# Nanobody variants against a SnoaL-like domain

A lone tryptophan, set in a helix, is the most distinctive residue of the site examined here on a SnoaL-like domain-containing protein from Actinomycetes. The site also includes other hydrophobic side chains and loops bearing acidic and basic residues. All structures and binding outcomes below were predicted by computation, and none was measured.

Target sequence: MTQSNDTLFREFVEAFNTKDADRLAPYLHPDVVFHAYGDERVRGLDAVLDVWRGVFGTFAEIRFATVHQAVDGDVVIAEQVHGLGLPGRPVASVMNMAIYEIRDGRIAAWRDYTNPQYASTLVSG

Starting nanobody sequence: QLQLVESGGGLVQAGGSMRLSCAASRNIDNYAMGWHRQAPGKQRELVAKIVVDSTTYADSVKGRFTISRDNTKNTVYLQMNSLKVEDTAVYYCAAISLSSFRRYWGQGTQVTVSS

Predicted starting complex, target first:
Amino acid sequence: MTQSNDTLFREFVEAFNTKDADRLAPYLHPDVVFHAYGDERVRGLDAVLDVWRGVFGTFAEIRFATVHQAVDGDVVIAEQVHGLGLPGRPVASVMNMAIYEIRDGRIAAWRDYTNPQYASTLVSG
Amino acid sequence: QLQLVESGGGLVQAGGSMRLSCAASRNIDNYAMGWHRQAPGKQRELVAKIVVDSTTYADSVKGRFTISRDNTKNTVYLQMNSLKVEDTAVYYCAAISLSSFRRYWGQGTQVTVSS
């Protein structure tokens, strides 16, 4: 299947909204590296999926929406709002910027930028 | 960066009770906290978690185990009642940052339930 990096990324974002980490797997390179700014890198498909299983098991509501998306060849840059709701609490809107590098039709690098102090305030709030 | 240290494990007779403690190296207000266990030859499994005020338990421990947290002491507890030989395992404290989503594990504490 041939698809643009725009379409690939939009489908990847929709996968988050299912709250099922296994739905992320087709979009991720086996050697994917996920890096949240200020944290250690997570390397490899299984390890990255395990991170997101933990996240999906923590939040009652997950709603990711892309505000702006730009594609430069094999690089996708996105501004998003991450709707994140803890059990029994309203959904918080957490702003996010991220860069994705595509290799072999799959996300191979994923660098995530969020202000962690501000995000924590909004989510816990 | 976050360090978790479990305590309170040991040997206990079936039908007995035990309380595990998990001391965190910093404030835990912005963390989801939990307990997992791993019996010999088995995969690590979730036992209990607490996210804000919401608690979740594995079916095998419902009604017998209670998770609680004291954020003023940066400590999470697992009260285990009506213990069974099947509860024998290494128990691990776990935390997930609500902002960075990084997961942290303690070193584990052994619980052995004898018949």

Residues were numbered sequentially along each chain, with no antibody numbering scheme. Every mutation was in the binder. Each variant was built from the best design so far, called the reference, and compared with it. The first reference was the starting nanobody, which could not be placed on the target with confidence.

## The binder's CDR loops

R103Y, in CDR3, was computed to be unfavorable. It exchanged a flexible, positively charged side chain for a neutral aromatic one. Neither design had a dependable pose, so no contact could account for the difference, and R103 stayed.

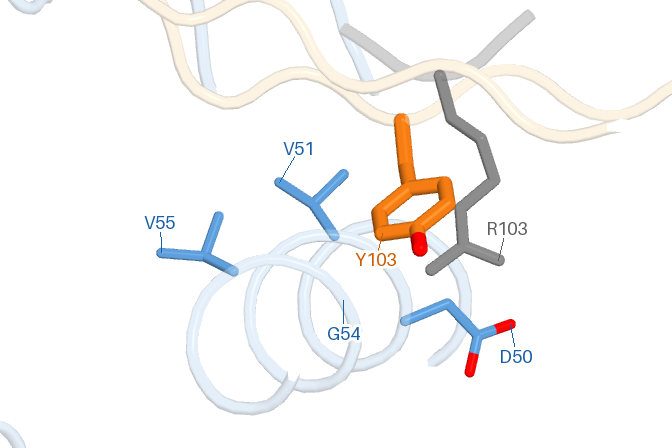
R103Y, with the old side chain in gray, the new one in orange, and target residues D50, V51, G54 and V55 in blue. These views use one predicted model apiece and draw its polar contacts as dashes; the discussion ignores those that don't recur across predictions.

With R103N, the nanobody was also expected to be a weaker binder, and its placement remained uncertain. A small amide and a large ring had both fared worse than arginine. This suggested some value in its charge or reach, though there was no reliable interface to check that against.

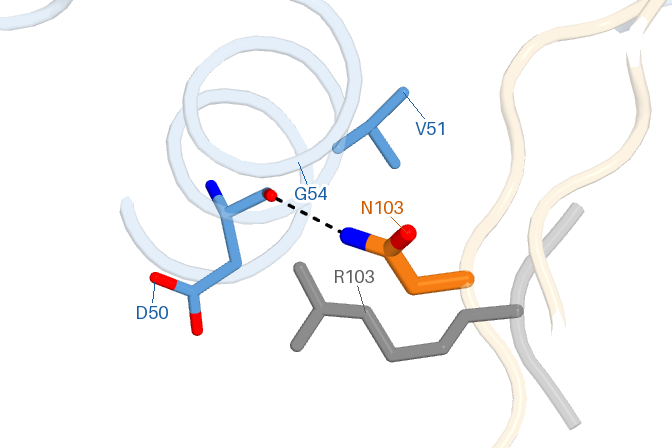
R103N beside target residues D50, V51 and G54.

V51I in CDR2 and F101Y in CDR3 were together computed to be unfavorable. Both were conservative mutations, adding a carbon to a branched side chain and a hydroxyl to an aromatic ring. The variant found no convincing position on the target, and the cost could not be assigned to either one.

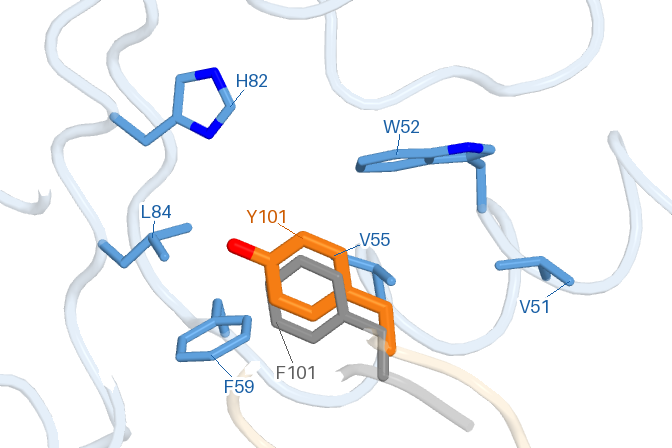
F101Y among target residues V51, W52, V55, F59, H82 and L84.

The variant pairing N30L in CDR1 with L98Y in CDR3 was expected to be a weaker binder. The first mutation removed a hydrogen-bonding amide, and the second put a broad ring in place of an aliphatic side chain. With the pose still unresolved, the cause stayed open.

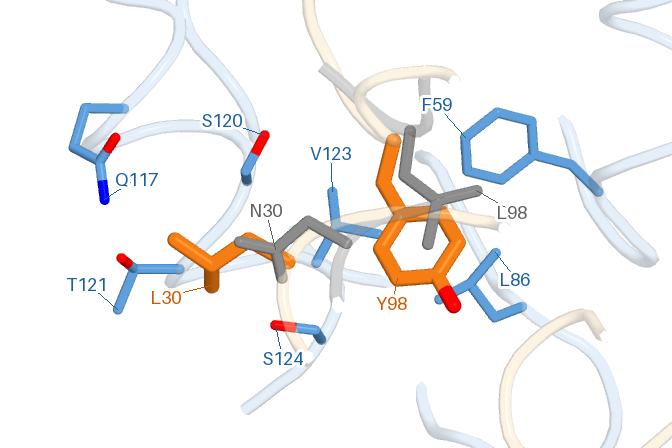
L98Y and N30L, with target residues including F59, L86, S120 and S124.

V51S, made alone, was computed to be unfavorable. Serine gave up valine's hydrophobic branch for a small polar group, but the modelled complex was too uncertain to show what that changed at the interface.

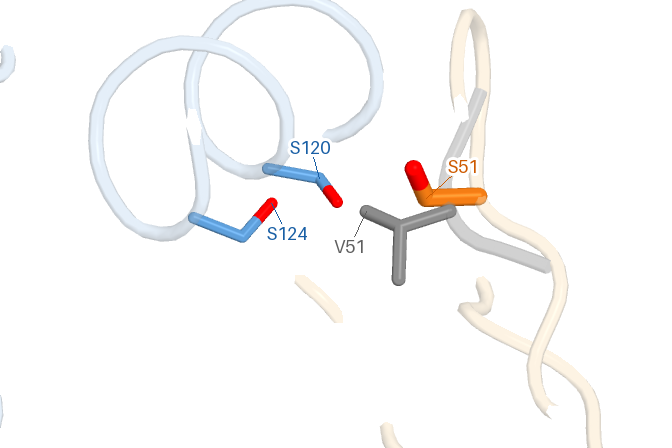
V51S near target S120 and S124, with the old binder laid onto the new pose.

V51W was likewise expected to give a weaker binder, again without a trustworthy pose. Neither a small polar residue nor a bulky aromatic one had improved on valine, which hinted that a compact hydrophobic side chain suited the position. The starting nanobody remained the reference.

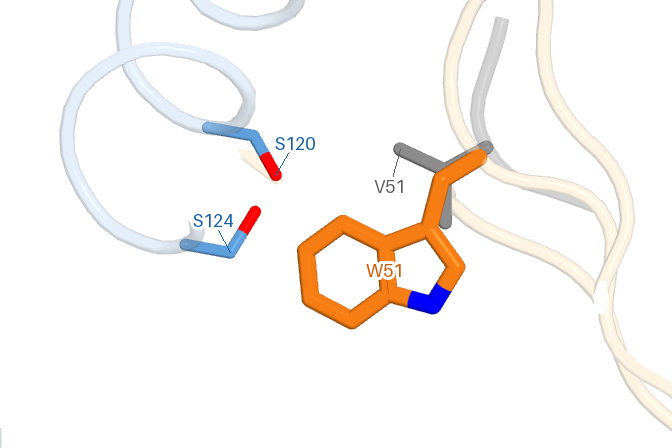
V51W near target S120 and S124, with the old binder superimposed on the new pose.

## The target's acidic loop and the region around its S120

R102N, in CDR3, was computed to be favorable, and the nanobody now took up a defined position. Binder N102 lay against target D39 and hydrogen-bonded both to that residue and to the backbone of target E40.

Arginine might seem the natural partner for an acidic loop. A plausible reading was that fit mattered more than charge here, since asparagine's short amide can donate and accept hydrogen bonds close to its own backbone. R102N was carried forward.

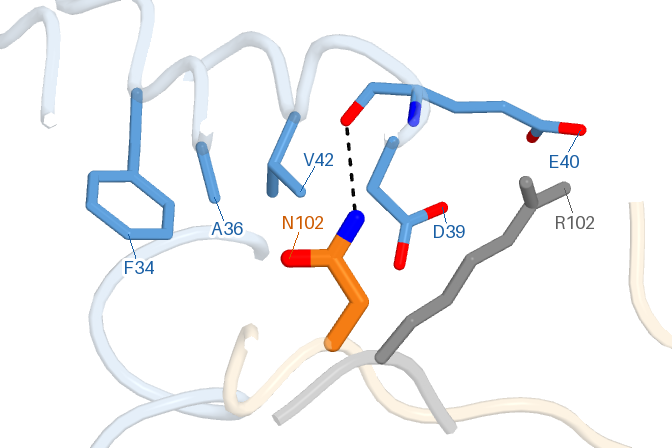
R102N with target residues F34, A36, D39, E40 and V42.

Combining N30L with the CDR3 mutation S100G was computed to be strongly unfavorable. In the reference, binder N30 had touched and hydrogen-bonded to target S120, and binder S100 had done the same with target D39. Neither leucine nor glycine offers a side-chain hydrogen bond, and glycine may also have loosened the loop. The variant could no longer be placed reliably and was dropped, with each mutation's share unknown.

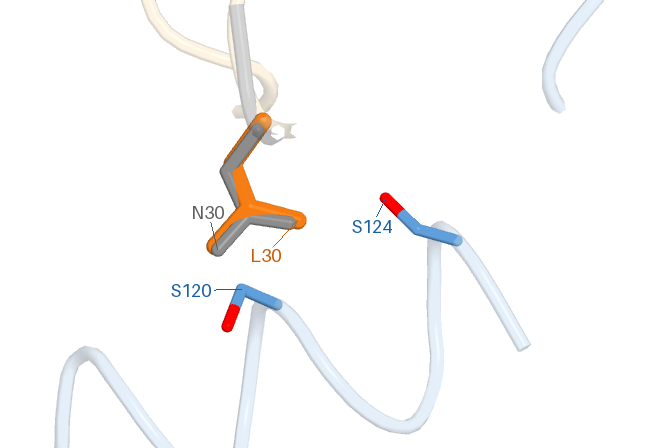
N30L near target S120 and S124, with the variant laid onto the earlier design's pose.

With V52K in CDR2 and S100T in CDR3, the nanobody was expected to be a much stronger binder. Binder V52 had only grazed target L86 and R89. The longer K52 packed against both and reached target S124, where it formed a hydrogen bond. Lysine can serve both purposes because its hydrocarbon stem ends in an amine.

Binder T100 kept the hydrogen bond to target D39 and added packing against target A36 and P116, presumably through its extra methyl group. Elsewhere, binder S99 settled against target A119 and S120, while binder V51 left target T58. The gain belonged to the pair, and both mutations entered the reference.

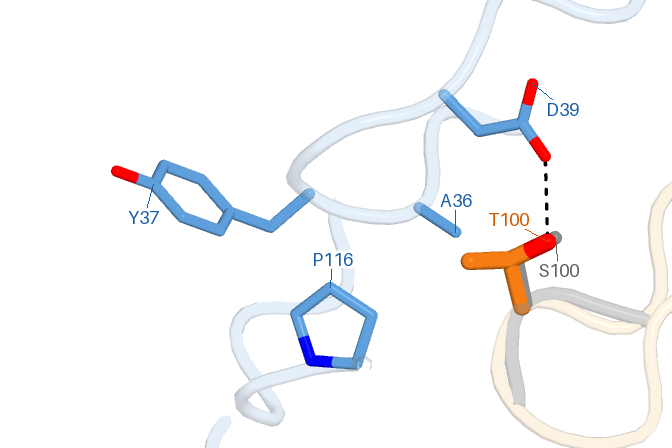
S100T with target residues A36, Y37, D39 and P116.

## The helix at target G54 and the loop at target P87

I96Q, in CDR3, was computed to be favorable. Isoleucine had rested on target G54 alone. Glutamine kept that contact, extended to target V55 and hydrogen-bonded to its backbone. A glycine leaves the nearby helix backbone accessible, which may explain why a longer side chain with a polar tip suited this spot.

Binder R103 also came to rest on target G54, and framework residue W105 of the binder gained a hydrogen bond to target D50. Binder N30, S54 and S99 lost packing against target S120, P87 and A119, respectively. The variant became the reference.

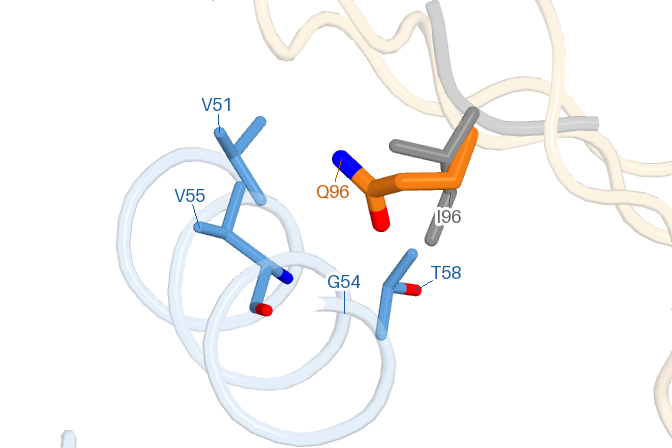
I96Q alongside target residues V51, G54, V55 and T58.

S54Y, in CDR2, was computed to be roughly neutral. Serine had just brushed target P87, whereas tyrosine packed against it. Aromatic rings often sit well on proline, but the added contact brought no clear predicted benefit, and the reference kept S54.

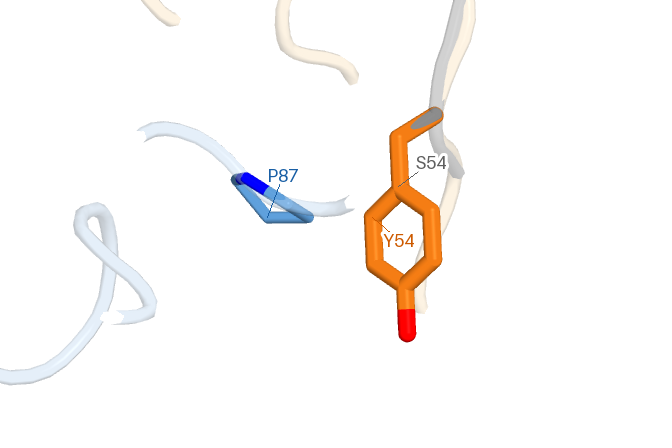
S54Y next to target P87.

## CDR3 across the acidic loop and the hydrophobic patch

The T100N variant was expected to be a much weaker binder. Asparagine still touched target A36 and D39 and hydrogen-bonded to D39, but it lost threonine's contact with target P116. A new hydrogen bond from binder Q1 to target E40 and a salt bridge from binder R103 to target D50 did not compensate. The position appeared to need threonine's compact, branched shape as well as a polar group.

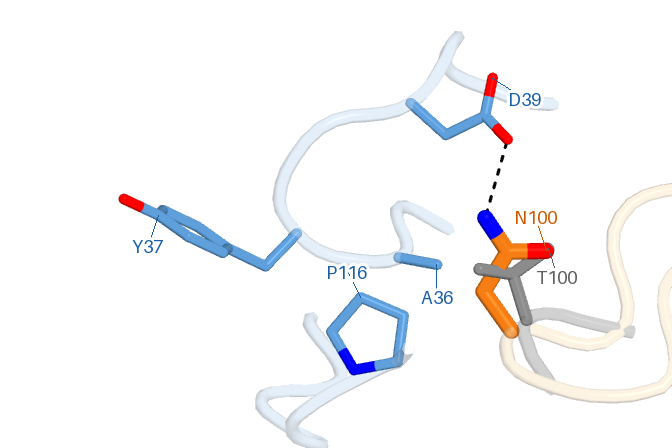
T100N with target residues A36, Y37, D39 and P116.

Q96R and N102K, introduced together, were computed to be strongly unfavorable and left the pose in doubt. They removed the amides that had bonded to the target's V55 backbone and to its D39 and E40. Longer, positively charged side chains probably could not reproduce that close fit, although the variant did not separate their effects. The reference was unchanged.

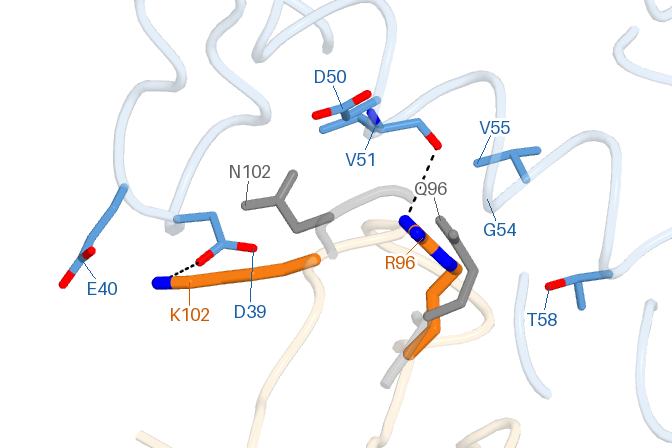
N102K and Q96R, with target residues including D39, E40, G54 and V55.

T100V was computed to be unfavorable. Valine has nearly the shape of threonine and preserved the packing against target A36, D39 and P116, but it had no hydroxyl to bond with D39. Binder N102 lost its own hydrogen bond to that aspartate, and binder K52 and F101 slipped off target L86 and F59, respectively. The salt bridge between binder R103 and target D50 appeared again. Read with T100N, this suggested that threonine's shape and hydroxyl both mattered.

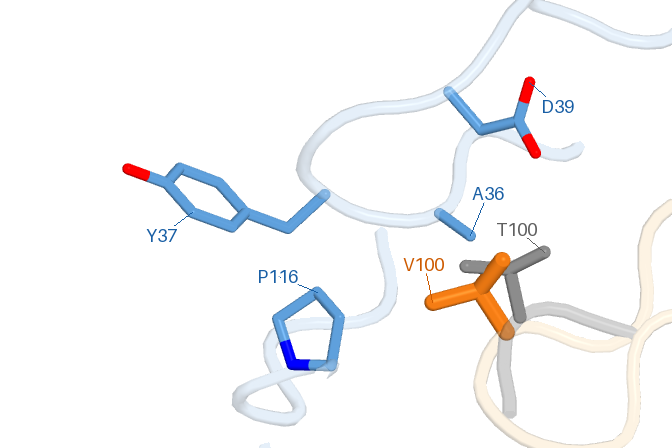
T100V beside target residues A36, Y37, D39 and P116.

N102G was expected to make the nanobody a weaker binder. With no side chain, glycine scarcely reached target D39, and the hydrogen bonds to it and to the target's E40 backbone disappeared. Binder S99 regained target A119 and binder R103 paired with target D50, without making up the loss. The benefit of R102N therefore seemed to involve the amide itself, beyond simply removing an arginine.

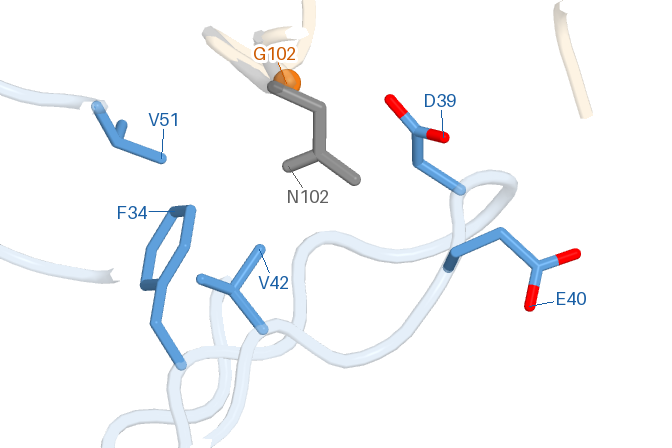
N102G with target residues F34, D39, E40, V42 and V51.

For F101N, the computed effect was unfavorable. The phenyl ring had lain against a hydrophobic patch formed by target W52, V55, F59 and L84. Asparagine reached only W52 and V55, and binder L98 also lost touch with target F59. Binder Q96 gained a hydrogen bond to the backbone of target V51, but a small polar group was probably a poor substitute for a ring in such nonpolar surroundings. F101 was retained.

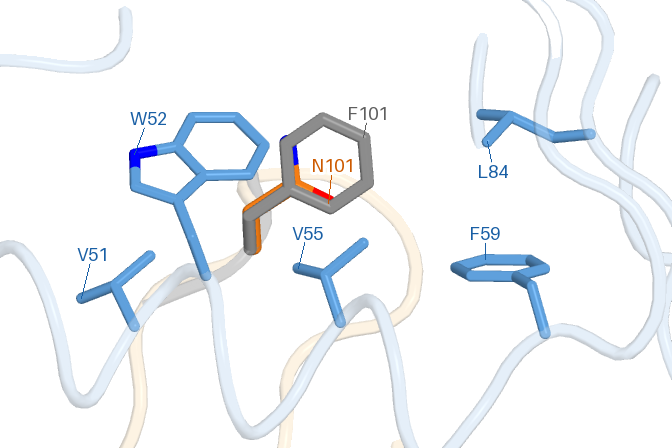
F101N among target residues V51, W52, V55, F59 and L84.

Q96D yielded a variant expected to be a weaker binder. The shorter aspartate still met target G54 but lost the packing and backbone hydrogen bond at target V55. Like the original isoleucine, it lacked glutamine's reach and its ability to donate a side-chain hydrogen bond, a likely reason for the result.

Binder K49 gained a hydrogen bond to target T58, and binder D53 and R103 formed salt bridges with target R89 and D50, respectively. Meanwhile, packing was lost from binder K52 to target L86, from binder L98 to target F59, and from binder R103 to target G54. The reference kept Q96.

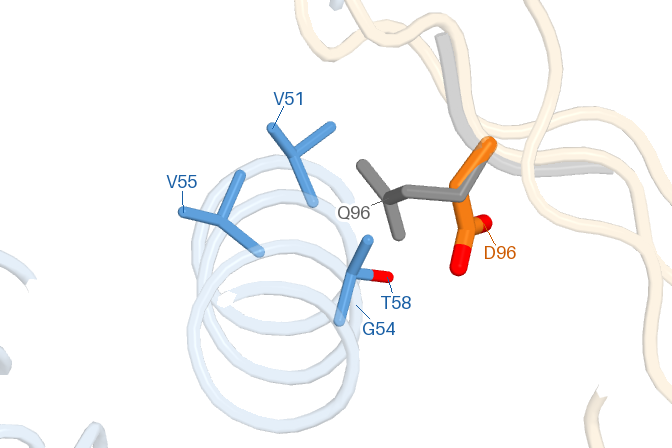
Q96D alongside target residues V51, G54, V55 and T58.

## CDR2 and the target loop from L86 to R89

S54R together with N102G was computed to be strongly unfavorable. Arginine packed against target P87, which serine had only skimmed. Glycine again gave up the hydrogen bonds to target D39 and E40, while binder T100 lost target A36 and binder R103 bridged to target D50. The penalty exceeded that of N102G alone, implying that S54R added a cost in this background. The arginine's own contact did not explain why, since tyrosine had met the same proline without harm.

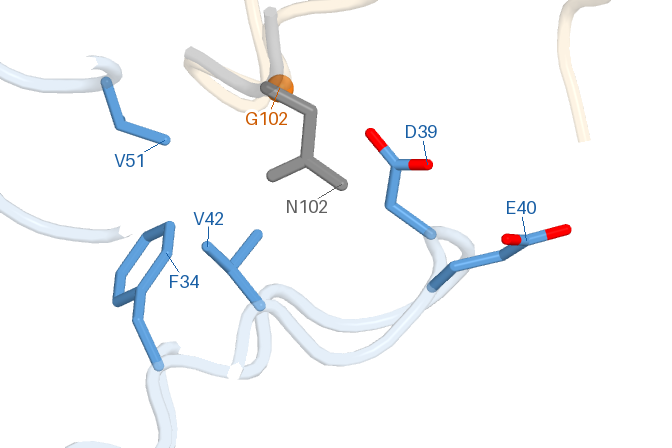
N102G near target residues F34, D39, E40, V42 and V51.

Carrying N30Y and K52Q, the nanobody was expected to be a far weaker binder. Tyrosine packed against target S120 and S124 but lost asparagine's hydrogen bond to S120. Glutamine held on to target L86 while giving up lysine's contacts with target R89 and S124, including the hydrogen bond. New contacts from binder S54, S99 and R103 to target P87, S120 and D50, respectively, did not offset this. The lost hydrogen bonds were a plausible cause, though neither mutation was tested alone, and neither was kept.

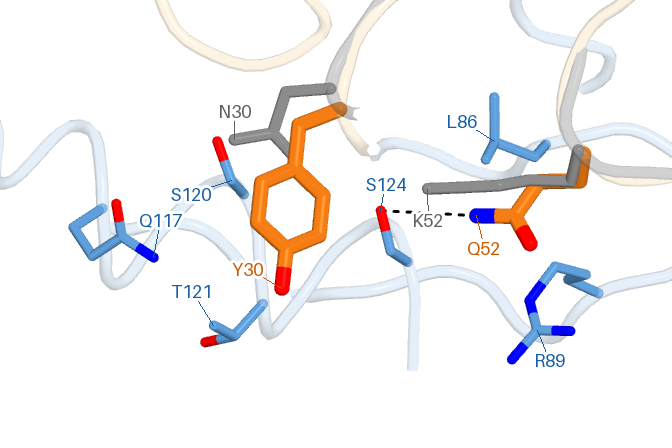
K52Q and N30Y, with target residues including L86, R89, S120 and S124.

## The whole interface

The best design overall carried V52K, I96Q, S100T and R102N. It had a confidently predicted interface and was expected to be a much stronger binder than the starting nanobody.

Final nanobody sequence: QLQLVESGGGLVQAGGSMRLSCAASRNIDNYAMGWHRQAPGKQRELVAKIVKDSTTYADSVKGRFTISRDNTKNTVYLQMNSLKVEDTAVYYCAAQSLSTFNRYWGQGTQVTVSS

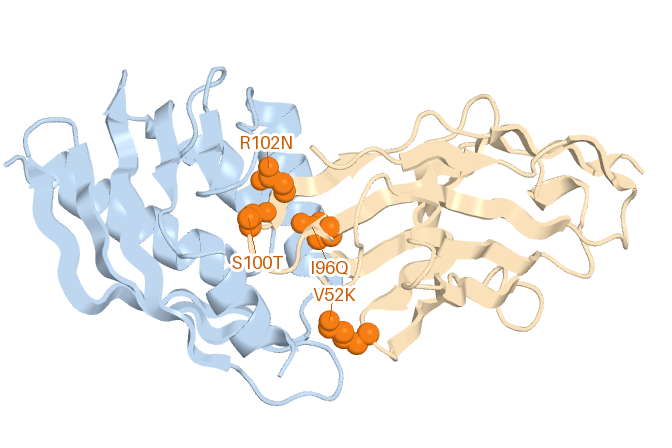
The whole final complex, with the target in pale blue, the binder in pale orange and the side chains that differ from the start as orange spheres.

The predictions favored an interface carried mainly by CDR3. At target D39 they preferred short, neutral hydrogen-bonding side chains: asparagine at binder position 102, and threonine at 100, which also packed against target A36 and P116. Binder Y104 bonded to the same aspartate but was never varied. Phenylalanine at binder position 101 covered the hydrophobic patch around target W52, with binder L98 beside it on target F59 and L86. Glutamine at binder position 96 supplied an amide long enough to reach the backbone of target V55.

Around this core, the predictions favored a compact valine at binder position 51, against target L86 and P87. They also favored binder K52 and N30 as hydrogen-bond partners for target S124 and S120, although that evidence came only from paired mutations.

They argued against giving up either the hydroxyl or the branched shape at binder position 100, exchanging the ring at 101 for a small polar group, or replacing the amides at 96 and 102 with charged side chains. Extra bulk at binder position 54 brought no predicted gain. New salt bridges were a poor guide as well: the one from binder R103 to target D50 appeared repeatedly in variants expected to bind more weakly, and never made up for the close packing or hydrogen bonds they had lost.